The target was a PRC-barrel domain-containing protein, possibly a single domain of it. Its site was a patch of strands and adjoining loops, with hydrophobic side chains set among charged and polar ones.

Target sequence: MTFFSELRGLPVLTVTDAAELGEVRSLTVDAASGTVTHLRVRGRRPRRETVLPWAAVHAVGPDAVLVRSADPADPAPPPHDPVDRRVLTDAGDERGTVRDLAFDPGTGRMRSVVTTLGEIPADRLLGLGDHALMIRAG

Starting minibinder, 87 residues: MKVRRRIRIQLKRGDETVLEFELLADDNGLVVERWRIADGNADVEVTSQLTEEELKSRVEGFKRFLEKVKKEDEEVVVEDGEGEIEQ

Structure prediction before any mutation:
């Protein structure tokens, strides 16, 4: 179990030759299934971003994220990560802003999102877009 | 489900729908909610049992939220239609 905040800014290295791809910028999730699907890597080139499928992640360590391959996802998913998104319920109520997410790095399965108003279990997530993370109220 | 009411709440950017909430309701309080998210191509469906008051509150909540978060080139459009539709 790890939090995204523990990964943010860590170097991303290939397992074969320890080549540095960049550093962890953000995670893309499929909120409806409760899974981390992609790792977004900030490269050294100006404003370059490499998006890797989470399946390419070999290991998450305390000082680095190791990946099996630098092959970018094709097609690249929309840049929807949950952090800083407002939370909207299916009852039309706003429930704070996402600060962090907890997940199993081996599987990508999310346990929860951490919001300004508390922790929300991953099985309450409905969907994620530019304007909101949508959750079941009940 | 016999659909008696369709409520569509959209966030629009010009001619494009960026985000859409659609609620299909019957006379017995069964509501199917559909959510479409632009660029993510998410199509989420949730079924709930709602009273008329809960449905109205939910619709108003969605409208208020979209008005709050819309960008300068976006607008909220609401369509609220009644009719008998066999599903």
């Amino acid at each position: 179990m790890t939090f995204f905040s523990e990964l943010r800014g860590l170097p991303v290295l290939t397992v074969t030759d320890a080549a540095e791809l960049g550093e962890v910028r953000s995670l893309t999730v499929d909120a409806a299934s409760g899974t981390v699907t992609h790792l977004r890597v900030r490269g050294r080139r100006p404003r370059r971003e490499t998006v890797l499928p989470w399946a390419a992640v070999h290991a998450v360590g305390p000082d680095a994220v190791l990946v099996r391959s630098a092959d970018p996802a094709d097609p690249a998913p929309p840049p929807h990560d949950p952090v800083d998104r407002r939370v909207l319920t299916d009852a039309g109520d706003e429930r704070g802003t996402v600060r962090d997410l907890a997940f199993d790095p081996g599987t990508g399965r999310m346990r929860s999102v951490v919001t300004t108003l508390g922790e929300i279990p991953a099985d309450r997530l409905l969907g994620l877009g530019d304007h909101a993370l949508m959750i079941r109220a009940g | 489900m016999k659909v008696r009411r369709r409520i569509r709440i959209q966030l629009k950017r010009g001619d494009e729908t960026v985000l859409e909430f659609e609620l299909l309701a019957d006379d017995n309080g069964l509501v199917v909610e559909r959510w479409r998210i632009a660029d993510g191509n998410a199509d989420v469906e949730v079924t709930s049992q709602l009273t008329e008051e809960e449905l109205k509150s939910r619709v108003e909540g969605f409208k208020r939220f979209l008005e709050k978060v819309k960008k300068e080139d976006e607008e909220v459009v609401v369509e609220d239609g009644e009719g008998e539709i066999e599903q």

All structures and binding effects here were computed, so they are plausible estimates rather than measurements.

At the start, binder strand residues F21, W35, I37 and V44 between them covered target L88, L126 and M134. From the binder helix, F62 and F65 also lay against target L88, and V69 met target R86 and H131. Among the polar contacts, binder R58 hydrogen-bonded to the backbone of target D90, binder K68 formed a salt bridge with target E94, and binder E74 hydrogen-bonded to target H131. Each design was made from the best so far, the incumbent, and compared with it.

The predicted binding call for V46Y/S57W was a loss. Binder V46, on strand 4, had grazed target D90 and L126, while helix residue S57 had no steady contact. The variant could not be placed reliably. Crowding by the larger aromatic rings was plausible, but neither substitution could be singled out. The start remained the incumbent.

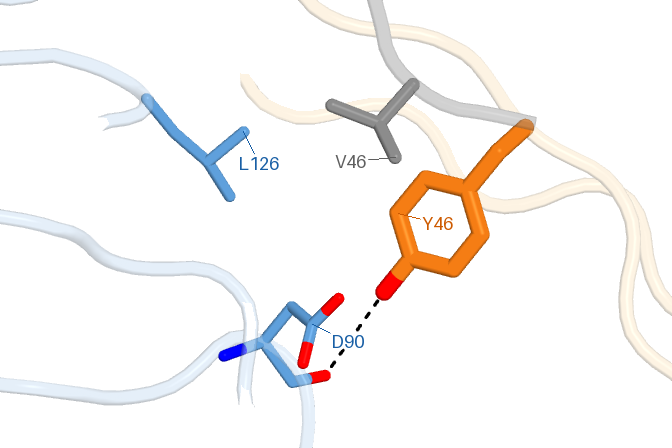
V46Y beside target D90 and L126, with the old side chain gray, the new one orange and target residues blue. Throughout, dashed lines are the polar contacts of just the one model drawn; only those that persist from model to model count as bonds in the text.

Checked in silico, F62S/E74A looked like a large downgrade and was dropped. Binder F62 had rested on target L88, D90 and G92, and loop residue E74 had bonded to target H131. No dependable pose emerged. Serine lacks the ring's surface and alanine cannot make that hydrogen bond, so either loss may have mattered.

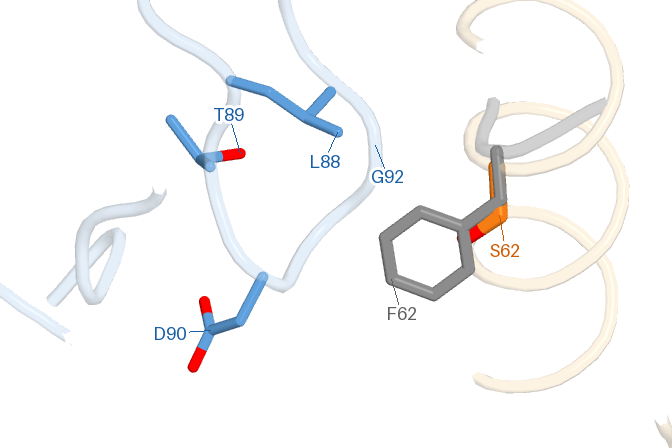
F62S laid onto the earlier pose, with target L88, T89, D90 and G92.

Modelled binding for E33L showed a large gain over the incumbent. On binder strand 3, glutamate had only skirted target D90, whereas leucine packed against both D90 and M134. The substitution probably helped by replacing an acid near an acid with nonpolar cover for the methionine. Binder V46 also settled onto target D90, although binder L11 loosened from target H131. E33L was carried forward.

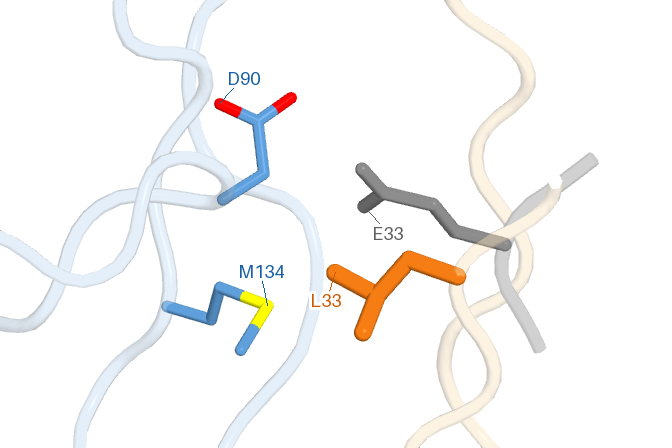
E33L with target D90 and M134.

With L11D, predicted target engagement was sharply reduced, so leucine stayed. Binder L11, on strand 1, had only brushed target H131 in the incumbent, and the variant had no reliable placement. So faint a contact did not explain the loss; aspartate, a poor strand former, may have disturbed the binder's own sheet.

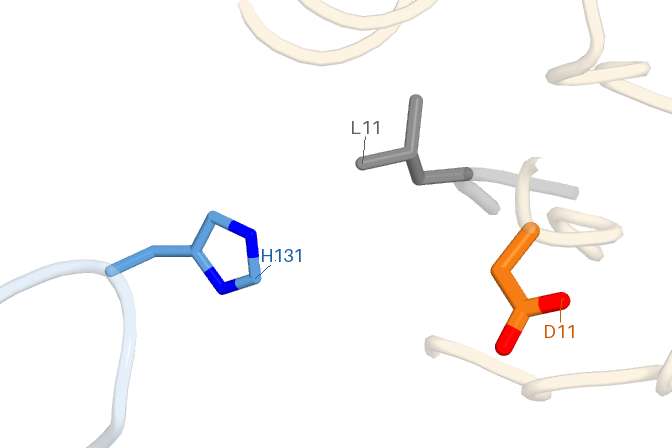
L11D laid onto the earlier pose, with target H131.

Introducing L19S/I37E raised the binder's predicted affinity. On strand 3, I37 had leaned on target L128. Glutamate instead lay against target G129 and H131, hydrogen-bonding to H131 and the D130 backbone. On strand 2, S19 gave up most of leucine's contact with target H131, while binder L11 regained its own and binder N41 bonded to target H80. The new bonds plausibly outweighed placing an acid near target D130, though neither substitution was tested alone. Both joined E33L in the incumbent.

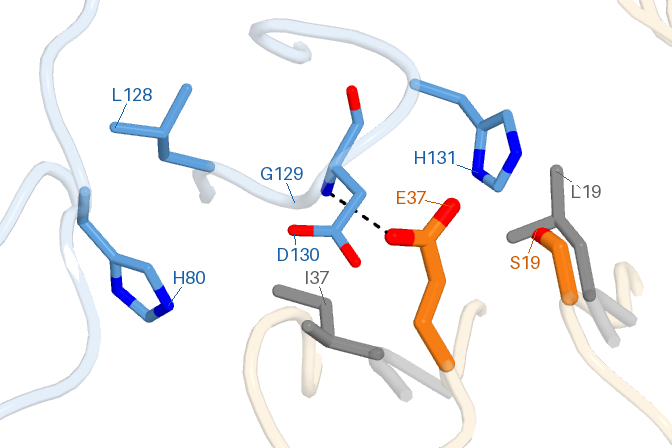
I37E and L19S with target H80, L128, G129, D130 and H131.

The computed binding call for R64K was no change. Neither arginine nor lysine at this helix position held a steady contact with the target, and the positive charge was conserved. The incumbent kept R64.

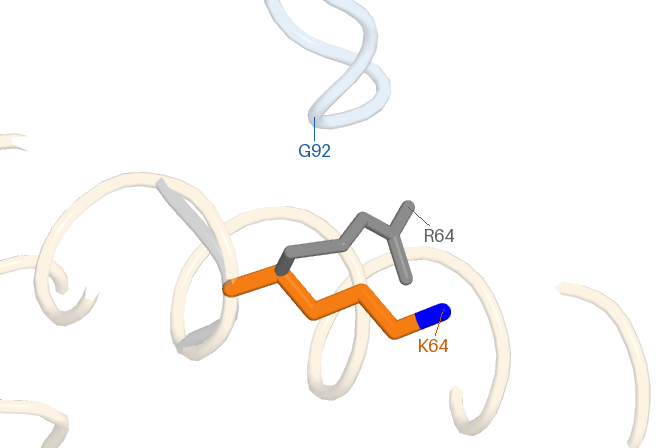
R64K with target G92.

In silico, W35D looked like a severe downgrade. On binder strand 3, tryptophan had spanned target G129, A132 and M134, whereas aspartate scarcely reached G129, D130 and M134. Binder E37 also lost its hydrogen bonds to target D130 and H131, and new contacts from binder S19 and V44 did not compensate. The broad ring seemed both to cover the methionine and to support the neighbouring bonds. W35 was retained.

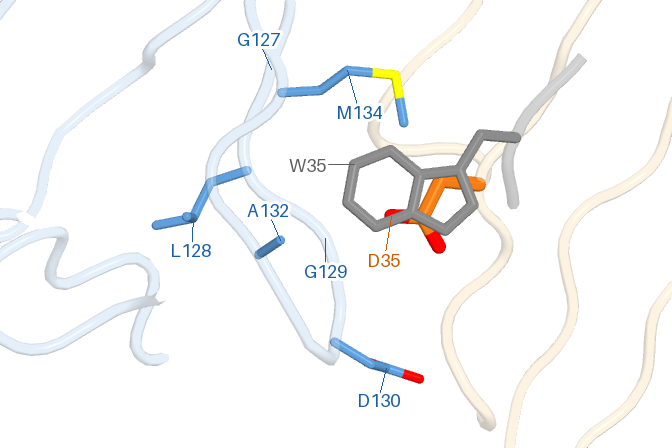
W35D with target G129, D130, A132 and M134.

For A42R, modelled binding was at parity with the incumbent, which stood. Alanine in this binder loop had lightly touched target L128 and G129, and arginine merely grazed target A32. Binder E37 gained a bond to the target H131 backbone as binder N41 lost one to target D130, perhaps an even exchange.

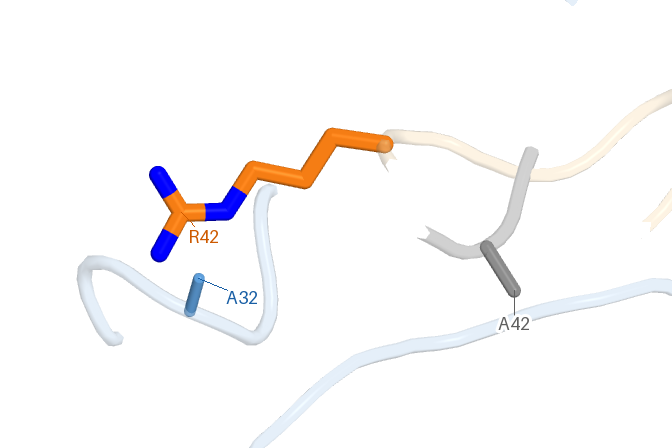
A42R with target A32, the old binder laid onto the new pose.

Introducing R58H left predicted affinity about the same. Histidine on the binder helix kept the contact with target A91 but lost arginine's bond to the target D90 backbone, while binder F62 also reached target A91. That hydrogen bond appeared dispensable. The incumbent was unchanged.

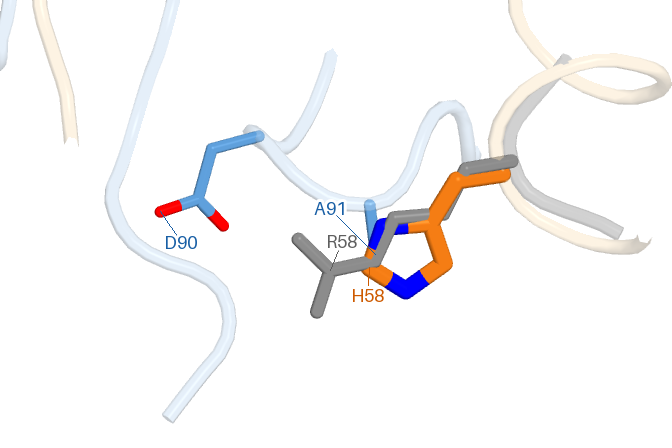
R58H with target D90 and A91.

The predicted call for W35S/F65E was a heavy loss, and the design was set aside. Besides removing the tryptophan, it replaced a helix phenylalanine that had contacted target R86, L88, E94, H131 and A132. No trustworthy pose resulted. Glutamate would probably sit poorly between target L88 and E94, but the change at binder position 35 might alone have explained the result.

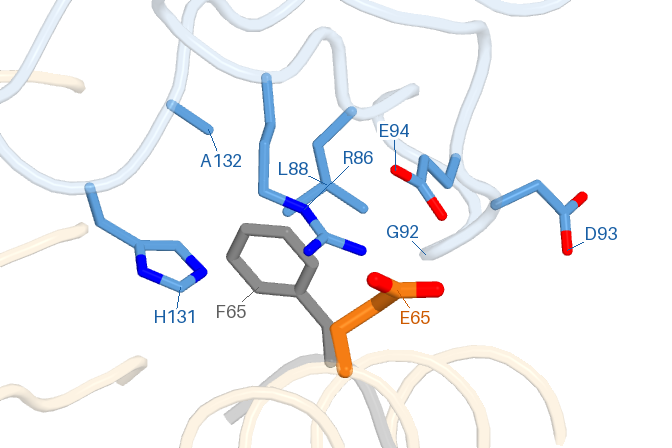
F65E with target R86, L88, E94, H131 and A132.

Checked computationally, L33H/W35I looked like a major downgrade and was not kept. Binder H33 bonded to the target D90 backbone but lost leucine's contact with target M134. Binder I35 still reached that methionine, but no longer target G129 or A132. Contacts with target H131 and H80 also thinned. A smaller hydrophobic residue may not replace tryptophan's breadth, although the paired substitution left the blame unresolved.

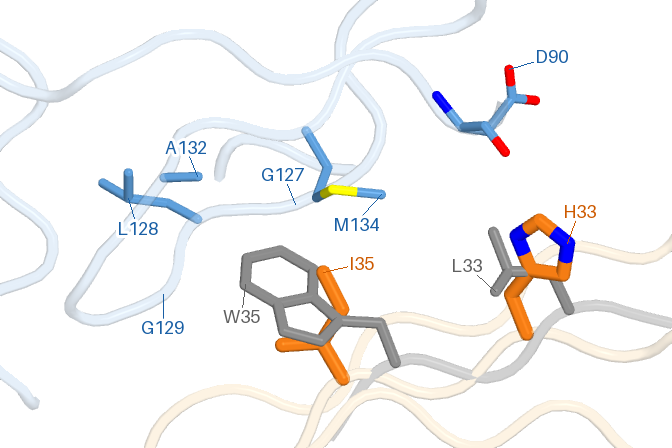
W35I and L33H with target D90, G129, A132 and M134.

Modelled binding for R58Y/K68A was level with the incumbent, which stayed. On the binder helix, tyrosine held target A91 without bonding to target D90. Alanine gave up the salt bridge to target E94, but also removed a positive charge near target R86. The lost attraction and relieved repulsion may have cancelled.

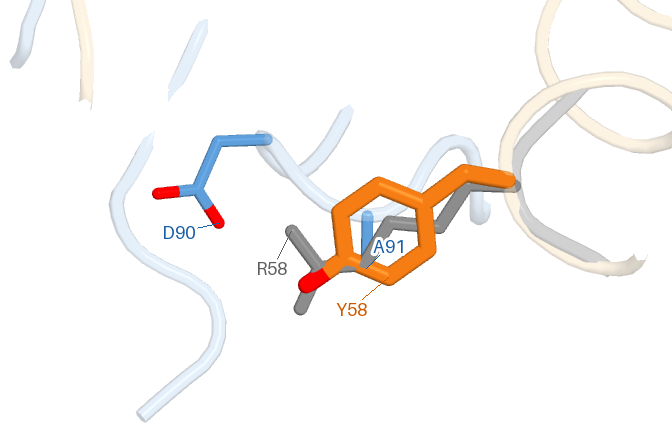
R58Y with target D90 and A91.

With D39H/A42E, predicted engagement was comparable to the incumbent's. In the binder loop, H39 removed an acid near target D130 and brushed target H80. Binder E42 lay against target D30, A31 and G127 and bonded to the backbones of target A31, A32 and L128. The richer contacts brought no evident benefit, possibly because glutamate had to shed water and approach acidic target D30. Neither substitution was kept.

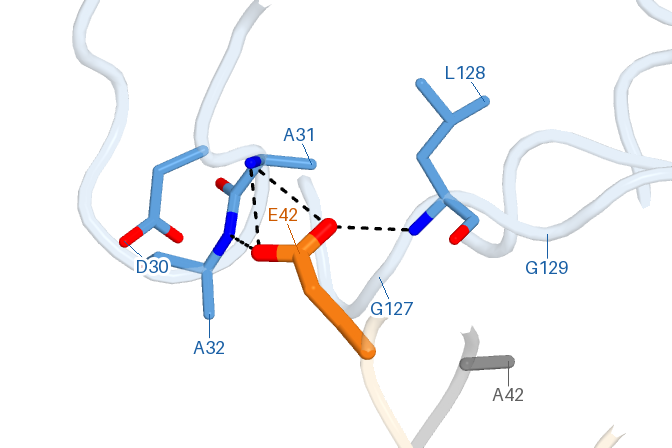
A42E with target D30, A31, A32, G127 and L128.

Introducing N41S/R58H roughly preserved expected affinity and did not displace the incumbent. Serine in the binder loop still touched target H80 but lacked asparagine's hydrogen bonds to target H80 and D130. Binder H58 again held only target A91. These polar links seemed to contribute little net, perhaps because water could replace them.

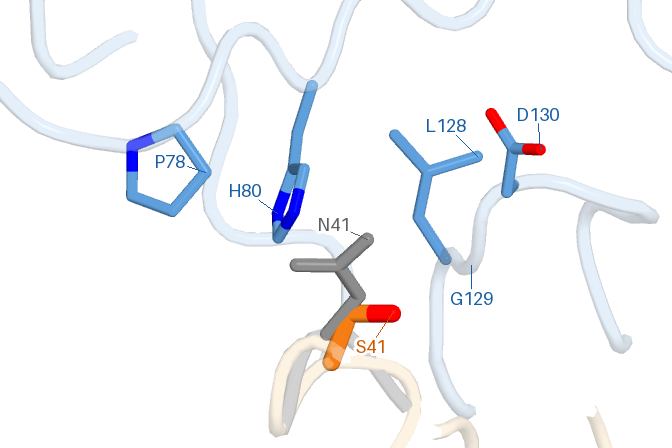
N41S with target P78, H80 and D130.

The computed call for A42I was no change, so alanine remained. Isoleucine turned a glancing loop contact into packing against target G127, L128 and G129, while binder D39 replaced binder N41 in bonding to target H80. The contacts did not explain why the extra packing gave no gain.

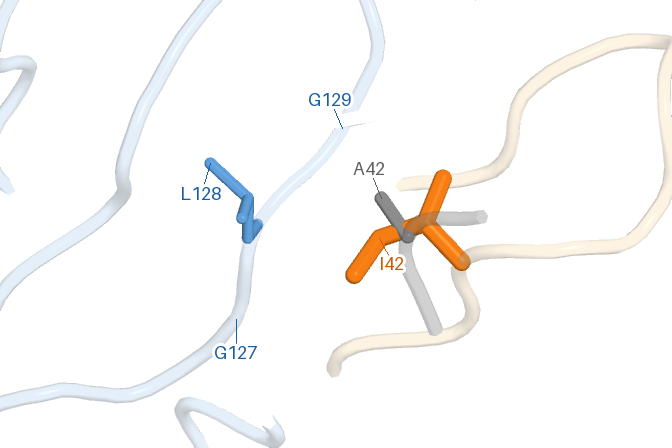
A42I with target G127, L128 and G129.

In silico, L11Q/E37S looked like a downgrade and was discarded. Binder Q11 exchanged packing against target H131 for a hydrogen bond to it. Binder S37 hardly reached target D130 and lost glutamate's bonds to that loop. Serine was probably too short to bridge the gap, though a polar residue at binder position 11 may also have cost something.

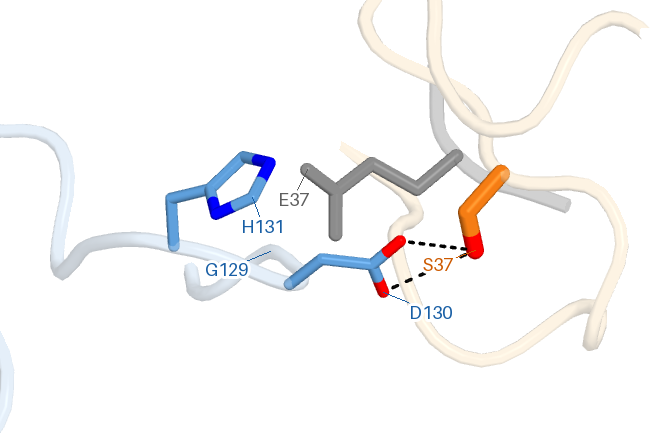
E37S with target G129, D130 and H131.

For L11I, modelled binding matched the incumbent's, and L11 stayed. Isoleucine rested on target H131 as leucine had, and binder F62 picked up target A91. Alongside the aspartate and glutamine designs, this suggested that nonpolar character mattered more than exact shape at this strand position.

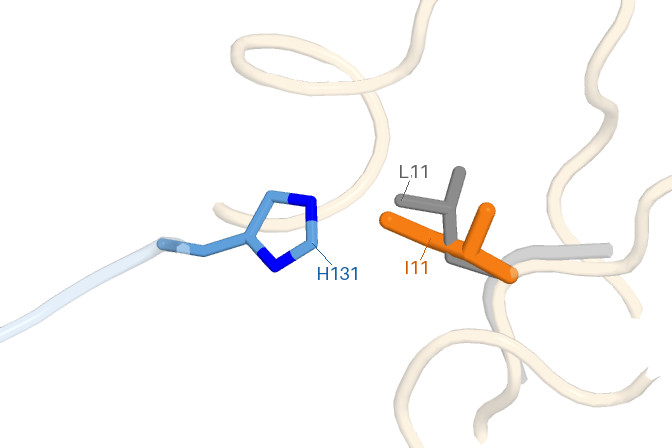
L11I with target H131.

With K68E/E75V, predicted engagement was similar to the incumbent's, and neither was adopted. On the helix, binder K68 had paired with target E94 while lying near target R86; glutamate paired with R86 while lying near E94. Either charge thus met both attraction and repulsion, a likely reason for the tie. Binder position 75, on strand 5, made no lasting contact before or after.

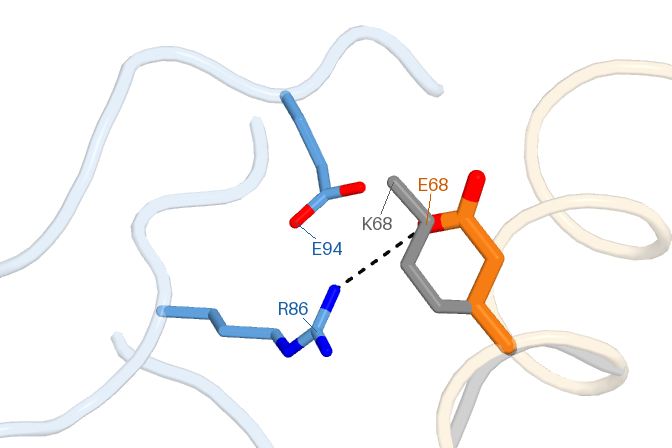
K68E with target R86 and E94.

Introducing V69I kept predicted affinity about level. The slightly larger helix side chain met the same target residues, R86 and H131. Binder F62 gained target A91, while binder F65 lost target H131 and binder N41 lost its bond to target D130. The added bulk seemed tolerated without benefit, and V69 was retained.

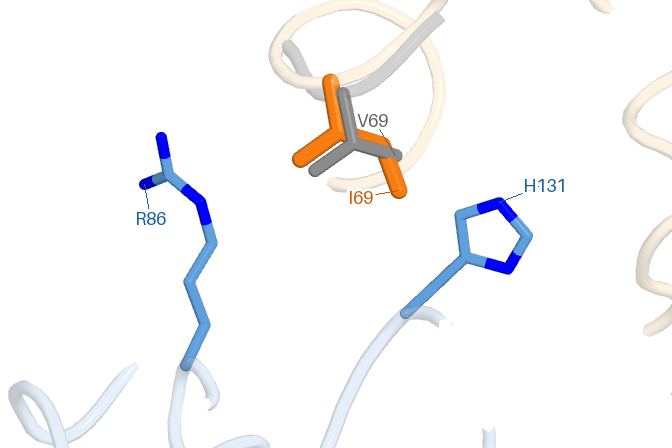
V69I with target R86 and H131.

The best design overall carried L19S/E33L/I37E. It was predicted to bind far better than the start, with a confidently modelled interface.

Final sequence: MKVRRRIRIQLKRGDETVSEFELLADDNGLVVLRWREADGNADVEVTSQLTEEELKSRVEGFKRFLEKVKKEDEEVVVEDGEGEIEQ

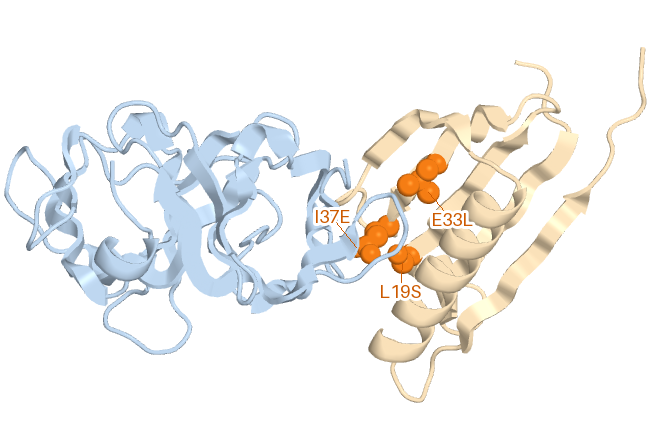
The whole final complex, with the target pale blue, the binder pale orange and the side chains of L19S, E33L and I37E as orange spheres.

The predictions favored a binder that covered target L88, L126 and M134 with nonpolar side chains. The clearest evidence was for leucine over glutamate at binder position 33 and tryptophan over aspartate at 35. Binder F62 and F65 also appeared important, though each was changed only in a pair, and F21, V44 and V46 completed the modelled patch. At the target loop around D130 and H131, the favored arrangement was an aliphatic residue at binder position 11 and a glutamate long enough to hydrogen-bond from 37, accompanied by S19.

Binder positions 39, 41, 42, 58, 64, 68, 69 and 75 tolerated the substitutions tried, and extra contacts there brought no predicted gain. The predictions argued against acids at binder positions 11, 33 and 35 and, less certainly, against shortening E37 or placing bulky rings at 46 and 57 together. Above all, they favored keeping the binder's broad aromatic contacts, with L33 and W35 together over target M134.